# Side-chain replacements in a minibinder against a bacterial Knr4/Smi1-like protein

The starting design is an 83-residue helical minibinder, and its target is a bacterial Knr4/Smi1-like domain-containing protein. All structures and binding changes described here are computed, not measured.

Target sequence: MVVEFFKKINKGDYKALKISLTKNQIENLMPFYFEGKEEFILFYLTFNGVYFPKGAKISTESFLDVDEDEYYELELEYIYDIEYILEIKEAIKEQSEEVKKFAETHIPFARNAGGNDFFIEIPTGKIKYVSWEYGIEDGLIEVAPSFKDFCGAIEPW

Starting binder sequence: GERRREVLSALRELSRALYESPPEDYLRIFDEFAPRLIDLIRGFPEVRADFLRARDELGGASDDLFPDLLRSLSRIATRFSQQ

Here is the predicted structure of the unmutated complex.
Amino acid sequence: MVVEFFKKINKGDYKALKISLTKNQIENLMPFYFEGKEEFILFYLTFNGVYFPKGAKISTESFLDVDEDEYYELELEYIYDIEYILEIKEAIKEQSEEVKKFAETHIPFARNAGGNDFFIEIPTGKIKYVSWEYGIEDGLIEVAPSFKDFCGAIEPW
Amino acid sequence: GERRREVLSALRELSRALYESPPEDYLRIFDEFAPRLIDLIRGFPEVRADFLRARDELGGASDDLFPDLLRSLSRIATRFSQQ
């Protein structure tokens, strides 16, 4: 089945990184439940990581609540292959006890060129972003309601 | 701060240059960036070791060479961010 994940960025603006995985492999590597996991699995059946050589961005403007007026435009460079998701999830725990606790309920799956990470929140499936310069408390941004919405909102840089 | 942005910018530029080039050019490209990056990461021996290991990976024959290098450069960025 061919599923269109990227709605605002063309095939010439991204590159699949590694050979895609089987469903069993994805489920074994990512045993965590979260809302919208089915779309995450479909994504990794197609792409095991994605690189944006010309850069990409995602705006939170499309997902603001009715009474919100602040939004962010966030740079995106790399959606991790599954093996690196697991490596990064462990590596960030070394930063602090605060980050270690955060990593228990958040799966890092992408980054920008500034070294900041995008996360899937367990179990809600909401997409978050952390600017490490400001830490969890001050640097956490709500990005998108789901992984599917995140992918559909990615634009060229 | 500013040093962090310079290191991360240099790593991004290197990743893009590798992406745009055939694998036979990777060593040359890596070595073009090396003096700048080595200078910027002076004082961070673990980060420097990661950079040299990434350079050593250029000797491997792999269908996944670019993705493996991208992962290695991302490790450098992560370790530097932990300093």
């Amino acid at each position: 089945m061919v599923v269109e994940f990227f709605k605002k960025i063309n095939k010439g603006d991204y590159k699949a990184l590694k050979i895609s995985l089987t469903k069993n492999q994805i489920e074994n590597l990512m045993p965590f439940y979260f809302e919208g996991k089915e779309e995450f699995i479909l994504f990794y059946l197609t792409f095991n990581g994605v690189y944006f050589p010309k850069g990409a961005k995602i705006s939170t403007e499309s997902f603001l609540d009715v009474d919100e007026d602040e939004y962010y435009e966030l740079e995106l460079e790399y959606i991790y292959d599954i093996e690196y998701i697991l490596e990064i999830k462990e590596a960030i725990k070394e930063q602090s006890e605060e980050v270690k606790k955060f990593a228990e309920t958040h799966i890092p799956f992408a980054r920008n060129a500034g070294g900041n990470d995008f996360f899937i929140e367990i179990p809600t499936g909401k997409i978050k972003y952390v600017s490490w310069e400001y830490g969890i408390e001050d640097g956490l941004i709500e990005v998108a309601p789901s992984f599917k919405d995140f992918c559909g909102a990615i634009e060229p840089w | 701060g500013e040093r962090r942005r310079e290191v991360l910018s240099a790593l991004r530029e290197l990743s893009r240059a590798l992406y745009e080039s055939p694998p036979e050019d990777y060593l040359r490209i890596f070595d073009e960036f090396a003096p700048r990056l080595i200078d910027l990461i002076r004082g961070f021996p673990e980060v420097r070791a990661d950079f040299l290991r990434a350079r050593d990976e250029l000797g491997g024959a792999s269908d996944d060479l670019f993705p493996d290098l991208l992962r290695s450069l991302s490790r450098i960025a992560t370790r530097f961010s932990q300093q």

The binder rests on the target through its first and fourth helices. From helix 1, Leu8 meets target Gly114, Arg12 pairs with target Glu75, and Tyr19 lies against target Lys15, Tyr51 and Pro53. In helix 4, Phe66, Pro67 and Leu70 cover a patch formed by target Leu17, Lys18, Tyr51 and Tyr78. Binder Arg71, Ser74, Arg75, Thr78 and Gln82 then follow the target helix running from Tyr84 to Gln95.

Each trial alters one binder residue in the reference, meaning the best design so far, initially the starting design.

## Trial 1. Position 82

The mutant with valine in place of Gln82 should bind about as well as the reference. Near the end of helix 4, glutamine hydrogen-bonds to the backbone of target Ala91 and touches Gln95. Valine gives up that bond but adds contact with target Trp132, possibly an even exchange. Gln82 stays.

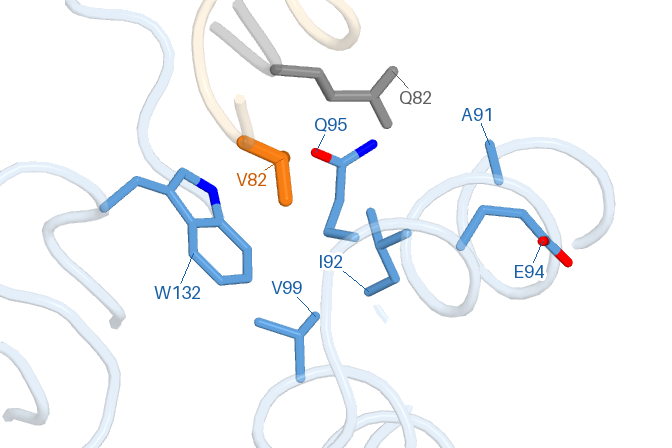
Valine in place of Gln82 near target Ala91, Gln95 and Trp132, with the old side chain gray, the new one orange and target residues blue. The close-ups each come from a single predicted structure, whose polar contacts are dashed; some don't hold up in repeat predictions, and the text doesn't count them.

## Trial 2. Position 66

Isoleucine in place of Phe66 is predicted to weaken binding greatly. The phenyl ring lies against target Leu17 and Tyr51, whereas the mutant cannot be placed reliably on the target. Isoleucine is also hydrophobic, so the ring's size and flat shape probably matter.

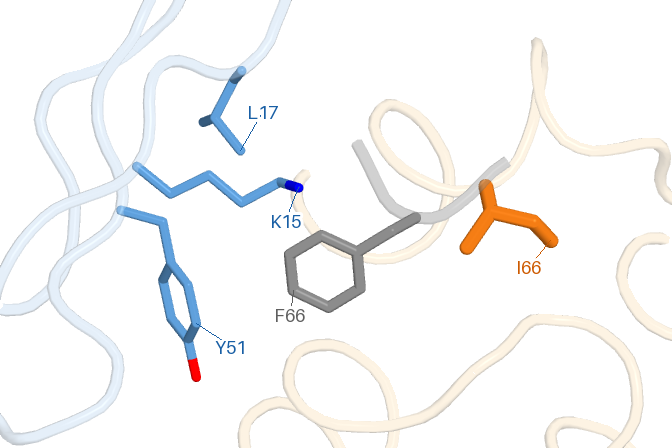
Isoleucine in place of Phe66, overlaid on the reference pose, with target Lys15, Leu17 and Tyr51.

## Trial 3. Position 70

With glycine in place of Leu70, the binder is expected to show a large loss in affinity. Leucine nestles among target Leu17, Tyr51 and Tyr78. Glycine has no side chain to fill that space and tends to destabilize helices; either may explain why no dependable complex emerges.

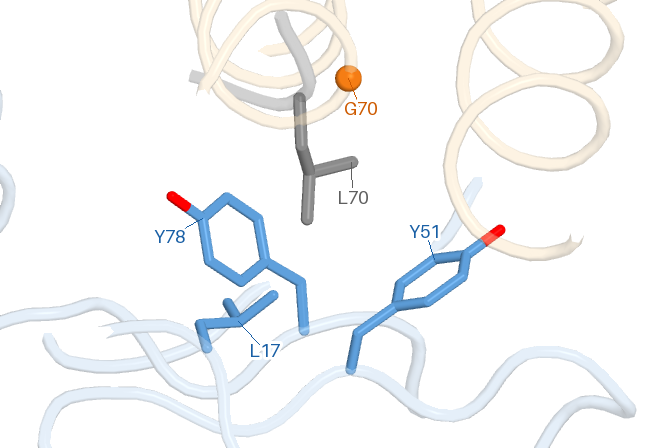
Glycine in place of Leu70, overlaid on the reference pose, with target Leu17, Tyr51 and Tyr78.

## Trial 4. Position 75

The mutant with phenylalanine in place of Arg75 should roughly match the reference in binding. Arginine leans on target Tyr84 and forms a salt bridge with Glu87. Phenylalanine keeps the Tyr84 contact and reaches target Ala91, while binder Arg71 takes over the pairing with Glu87, which may compensate. Arg75 is retained.

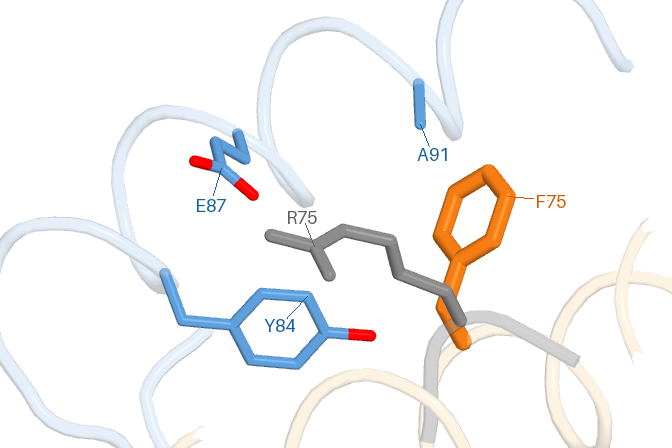
Phenylalanine in place of Arg75, with target Tyr84, Glu87 and Ala91.

## Trial 5. Position 75

Valine in place of Arg75 is predicted to weaken binding. The mutant's position on the target is uncertain. Since phenylalanine is tolerated, the missing charge is unlikely to be the whole cause. Short, branched valine may cover target Tyr84 poorly, and it is less suited to a helix.

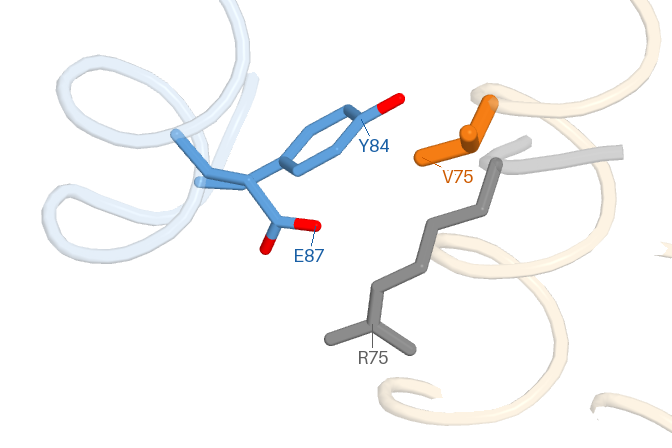
Valine in place of Arg75, with target Tyr84 and Glu87.

## Trial 6. Position 70

With valine in place of Leu70, modelled affinity falls far below that of the reference. No trustworthy binding arrangement is found. Valine preserves the hydrophobic character but is a carbon shorter, and probably cannot reach as far toward target Tyr51 and Tyr78.

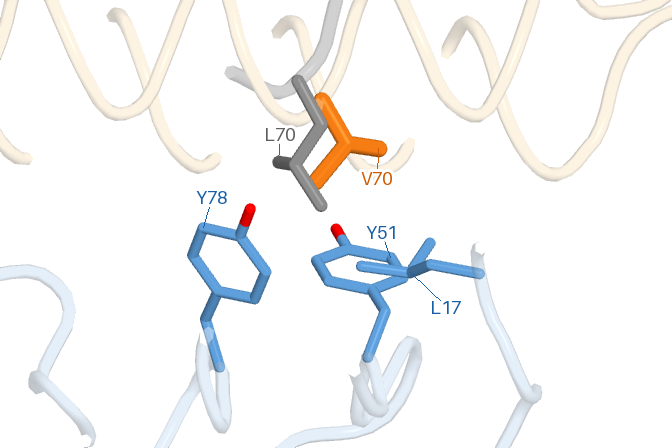
Valine in place of Leu70, with target Leu17, Tyr51 and Tyr78.

## Trial 7. Position 70

The mutant with alanine in place of Leu70 should bind much less tightly than the reference. Its placement is again unreliable. Alanine favors helices, so this result points to lost packing against the target's nonpolar patch, beyond any effect on the binder's backbone.

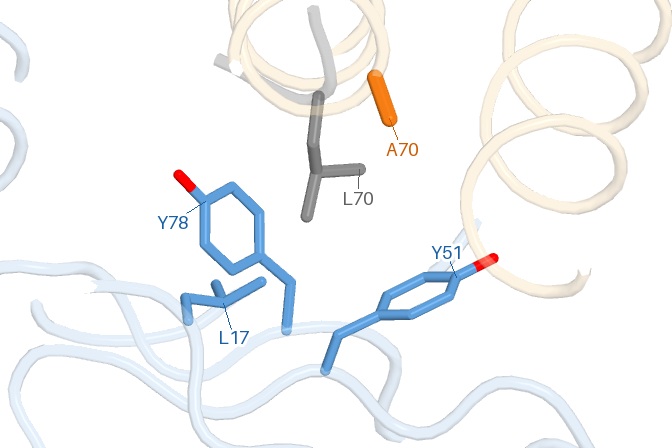
Alanine in place of Leu70, overlaid on the reference pose, with target Leu17, Tyr51 and Tyr78.

## Trial 8. Position 78

Tryptophan in place of Thr78 is predicted to leave binding essentially unchanged. Threonine touches target Ile88; the indole also reaches Ala91, Ile92 and Gln95 and hydrogen-bonds to Asp117. Binder Gln82 meanwhile loses its bond to target Ala91. The contacts do not explain why the broader coverage brings no advantage, and Thr78 stays.

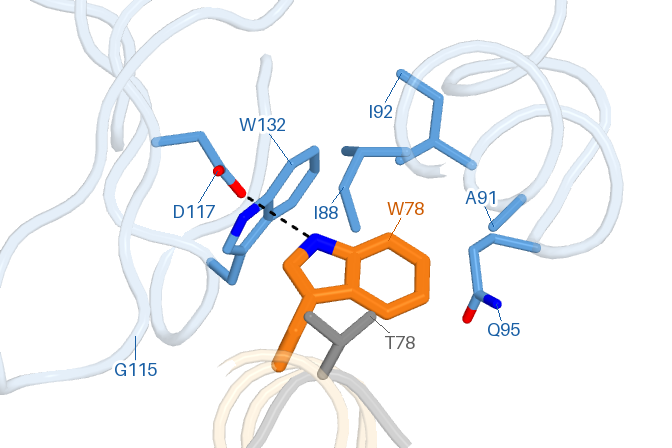
Tryptophan in place of Thr78, with target Ile88, Ala91, Ile92, Gln95 and Asp117.

## Trial 9. Position 19

With valine in place of Tyr19, the binder is expected to lose affinity. The tyrosine on helix 1 spans target Lys15, Tyr51 and Pro53, and aromatic rings pack well against proline and the lysine chain. Valine is probably too small to do the same, although its complex is too uncertain to interpret.

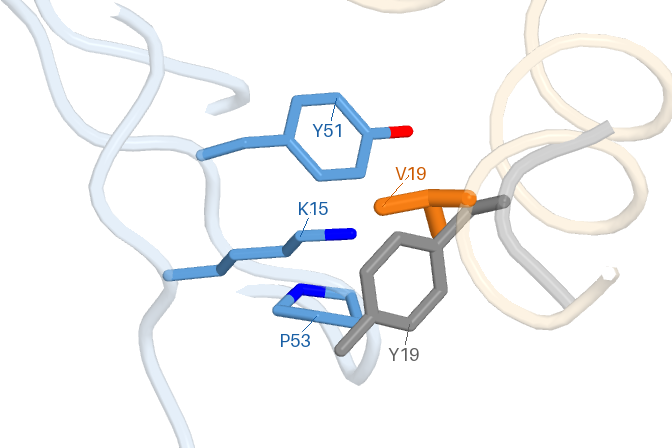
Valine in place of Tyr19, with target Lys15, Tyr51 and Pro53.

## Trial 10. Position 12

The mutant with lysine in place of Arg12 should bind much as the reference does. Both residues form a salt bridge with target Glu75 and touch Ala113, suggesting that either long, positive side chain suits this part of helix 1. The starting design remains the reference.

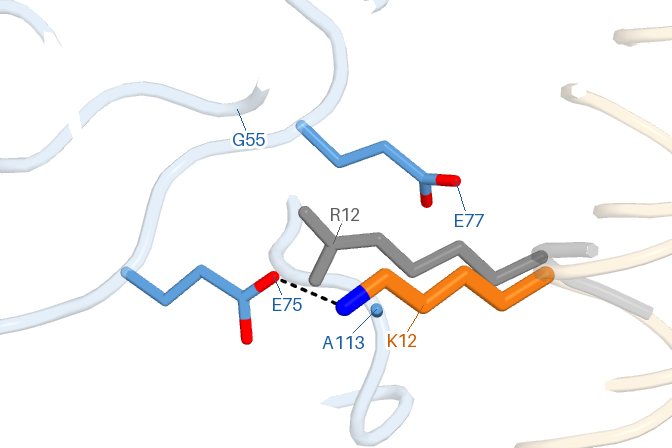
Lysine in place of Arg12, with target Glu75, Glu77 and Ala113.

## Trial 11. Position 8

Phenylalanine in place of Leu8 is predicted to strengthen binding. Leucine touches target Gly114, and the ring extends across Gly115 as well. Glycines leave the loop's backbone exposed, which plausibly suits a flat aromatic face. Binder Thr78 also gains a hydrogen bond to target Tyr84. The Phe8 design becomes the reference.

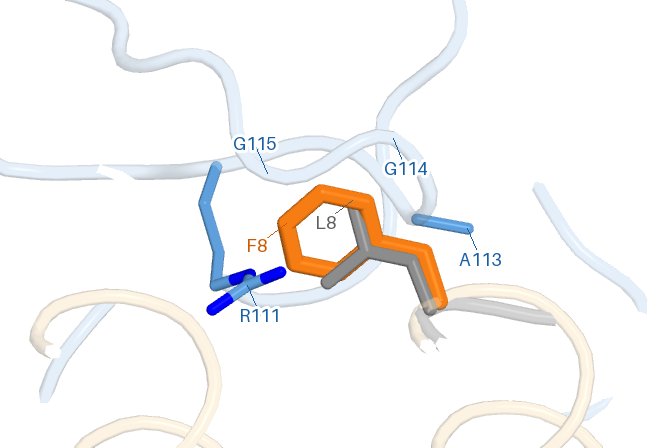
Phenylalanine in place of Leu8, with target Ala113, Gly114 and Gly115.

## Trial 12. Position 19

With histidine in place of Tyr19, computed affinity drops sharply relative to the reference. Histidine still touches target Lys15, Tyr51 and Pro53, though binder Thr78 loses its bond to target Tyr84. These contacts hardly account for so large a change; the smaller, more polar ring may simply pack less well.

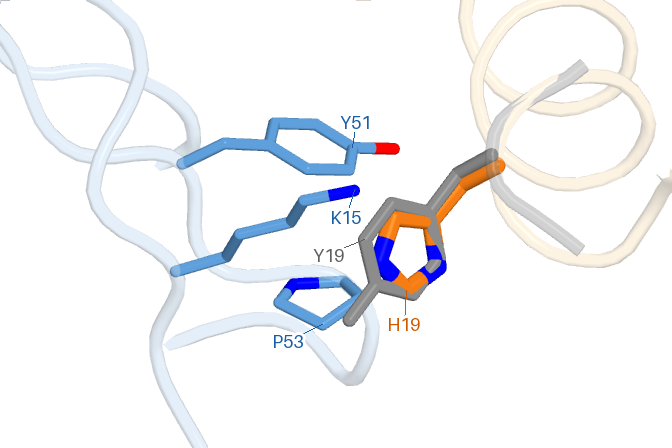
Histidine in place of Tyr19, with target Lys15, Tyr51 and Pro53.

## Trial 13. Position 12

The mutant with tryptophan in place of Arg12 should bind more weakly than the reference. The indole keeps contact with target Ala113 and touches Glu77, but the salt bridge to Glu75 disappears. Together with the lysine result, this suggests that the acidic surroundings favor a flexible, positive side chain over a bulky, neutral one.

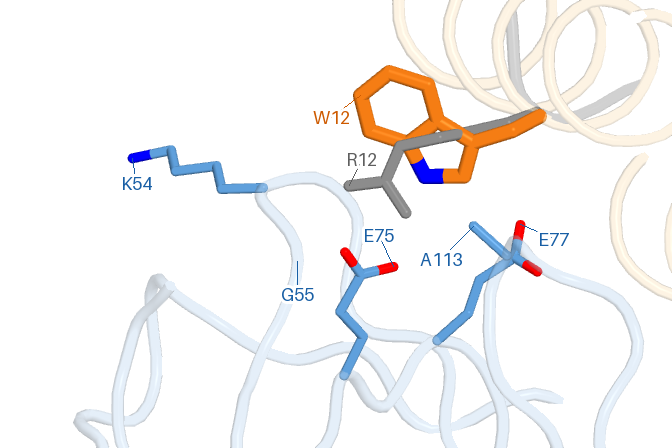
Tryptophan in place of Arg12, with target Glu75, Glu77 and Ala113.

## Trial 14. Position 70

Proline in place of Leu70 is predicted to weaken binding severely. The mutant has no well-defined position on the target. Like the other small residues tried here, proline lacks leucine's reach, and its inability to donate a backbone hydrogen bond may also distort helix 4.

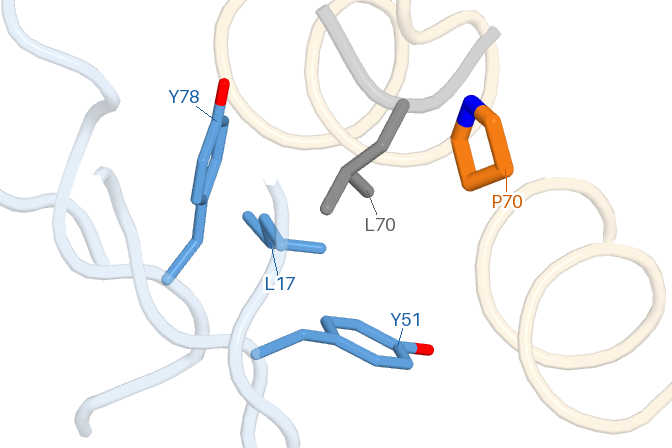
Proline in place of Leu70, overlaid on the reference pose, with target Leu17, Tyr51 and Tyr78.

## Trial 15. Position 19

With glutamine in place of Tyr19, the binder is expected to lose much of its affinity. No convincing complex is obtained. Glutamine has length but is polar and lacks a ring. Alongside valine and histidine, it suggests that target Tyr51 and Pro53 prefer a broad, mostly nonpolar partner.

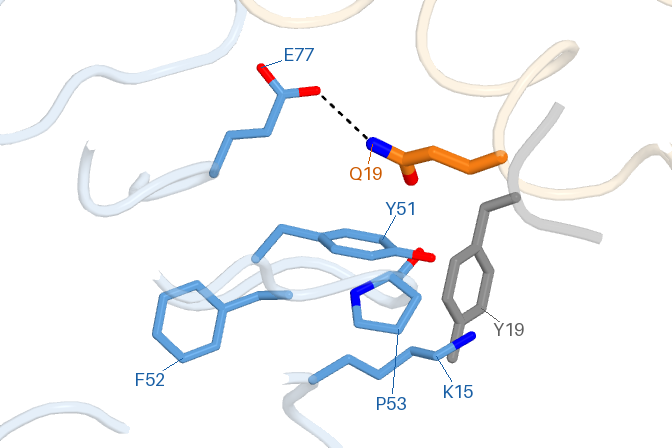
Glutamine in place of Tyr19, with target Lys15, Tyr51 and Pro53.

## Trial 16. Position 82

The mutant with methionine in place of Gln82 should bind far more tightly than the reference. The hydrogen bond to target Ala91 is lost, but methionine settles among target Ile92, Gln95, Val99 and Trp132, and a backbone hydrogen bond forms with Gln95. Binder Ser74 and Thr78 lose their bonds to target Tyr84.

Valine, which made no predicted difference, reaches neither Ile92 nor Val99, so length combined with hydrophobicity is the likely advantage. The design with Phe8 and Met82 becomes the reference.

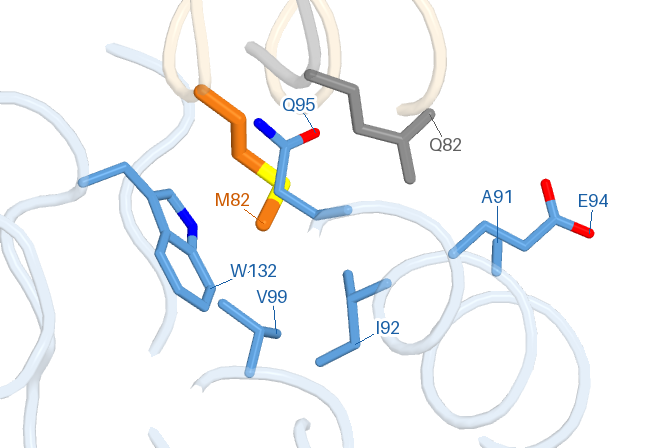
Methionine in place of Gln82, with target Ile92, Gln95, Val99 and Trp132.

## Trial 17. Position 71

Asparagine in place of Arg71 is predicted to improve binding. Arginine forms salt bridges with target Asp81 and Glu83 but sits close to the likewise positive Lys18. Asparagine hydrogen-bonds to target Tyr78 and Asp81, touching Tyr78 and Tyr84. Relief of repulsion and a compact polar fit may outweigh the lost salt bridges. Asn71 joins Phe8 and Met82 in the reference.

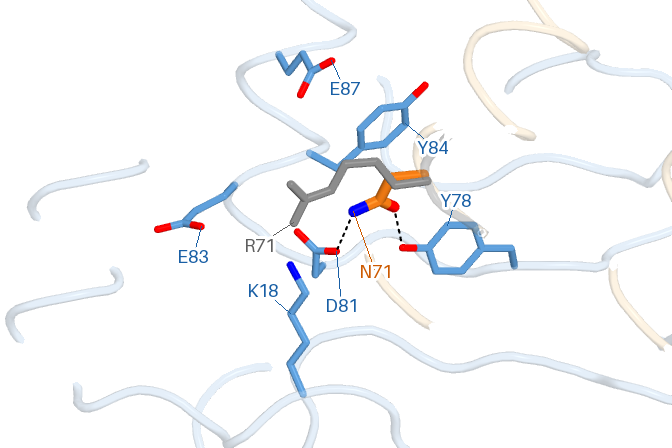
Asparagine in place of Arg71, with target Lys18, Tyr78, Asp81, Glu83 and Tyr84.

## Trial 18. Position 19

With histidine in place of Tyr19, now in the updated reference, the binder shows a large predicted loss in affinity. Histidine keeps target Tyr51 and Pro53 but no longer reaches Lys15, and binder Arg4 loses a salt bridge with target Glu133. The gains elsewhere apparently do not make the tyrosine dispensable.

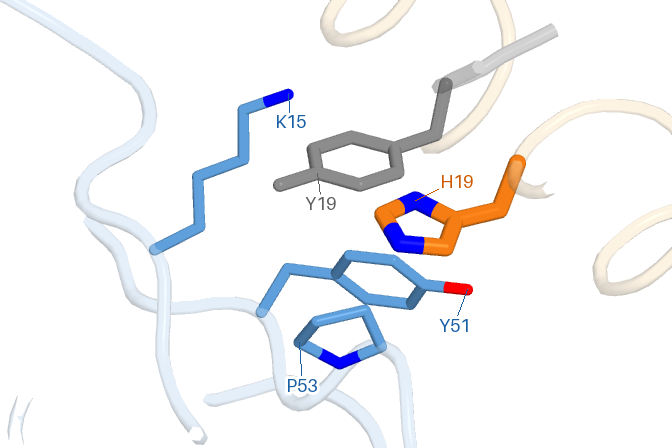
Histidine in place of Tyr19, with target Lys15, Tyr51 and Pro53.

## Trial 19. Position 74

The mutant with tryptophan in place of Ser74 should bind far more weakly than the reference. Serine sits against target Tyr84 and Arg111, hydrogen-bonding to the latter. Tryptophan adds contact with target Tyr78 and Tyr80 but forfeits that bond, and binder Ser81 loses its hold on target Gly114 and Gly115. The bulky ring may disturb the seating of helix 4.

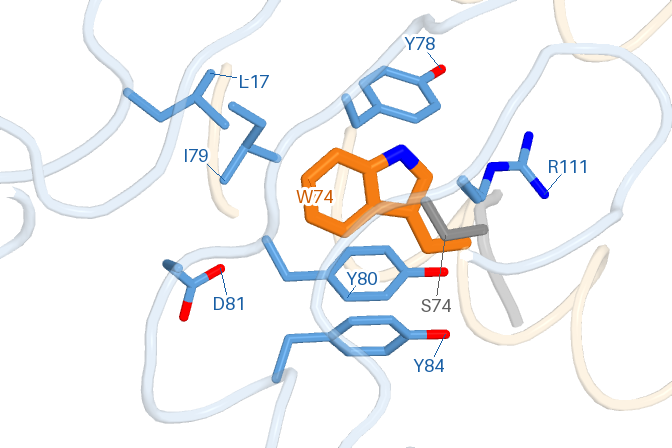
Tryptophan in place of Ser74, with target Tyr78, Tyr80, Tyr84 and Arg111.

## The final design

The best design overall carries Phe8, Asn71 and Met82. Its interface is modelled with confidence, and it is predicted to bind far more strongly than the starting design.

Final binder sequence: GERRREVFSALRELSRALYESPPEDYLRIFDEFAPRLIDLIRGFPEVRADFLRARDELGGASDDLFPDLLNSLSRIATRFSMQ

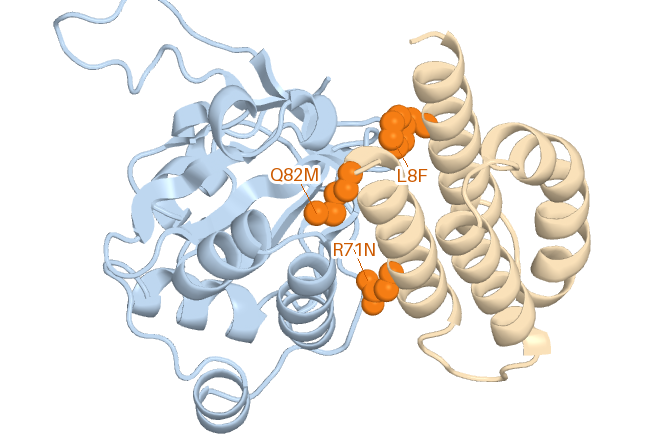
The final complex, with the target pale blue, the binder pale orange and the side chains that differ from the start as orange spheres.

## What the predictions favor

The predictions favor large hydrophobic side chains around target Tyr51: tyrosine at binder position 19, phenylalanine at 66 and leucine at 70. They also favor a long, nonpolar residue at 82, reaching target Ile92, Val99 and Trp132, and a flat aromatic ring at 8, over the target's Gly114 loop.

Between these patches, compact polar residues do well, with asparagine at binder position 71 facing target Tyr78 and Asp81, and serine at 74 facing Arg111. Position 12 suits arginine or lysine, although the final model lacks the salt bridge to target Glu75. Position 75 accepts arginine or phenylalanine, and 78 accepts threonine or tryptophan.

The replacements to avoid are smaller or more polar residues at binder positions 19, 66 and 70, valine at 75, and tryptophan at 12 or 74. Touching more of the target does not by itself raise predicted affinity; the side chain's shape and polarity need to match the surface it meets.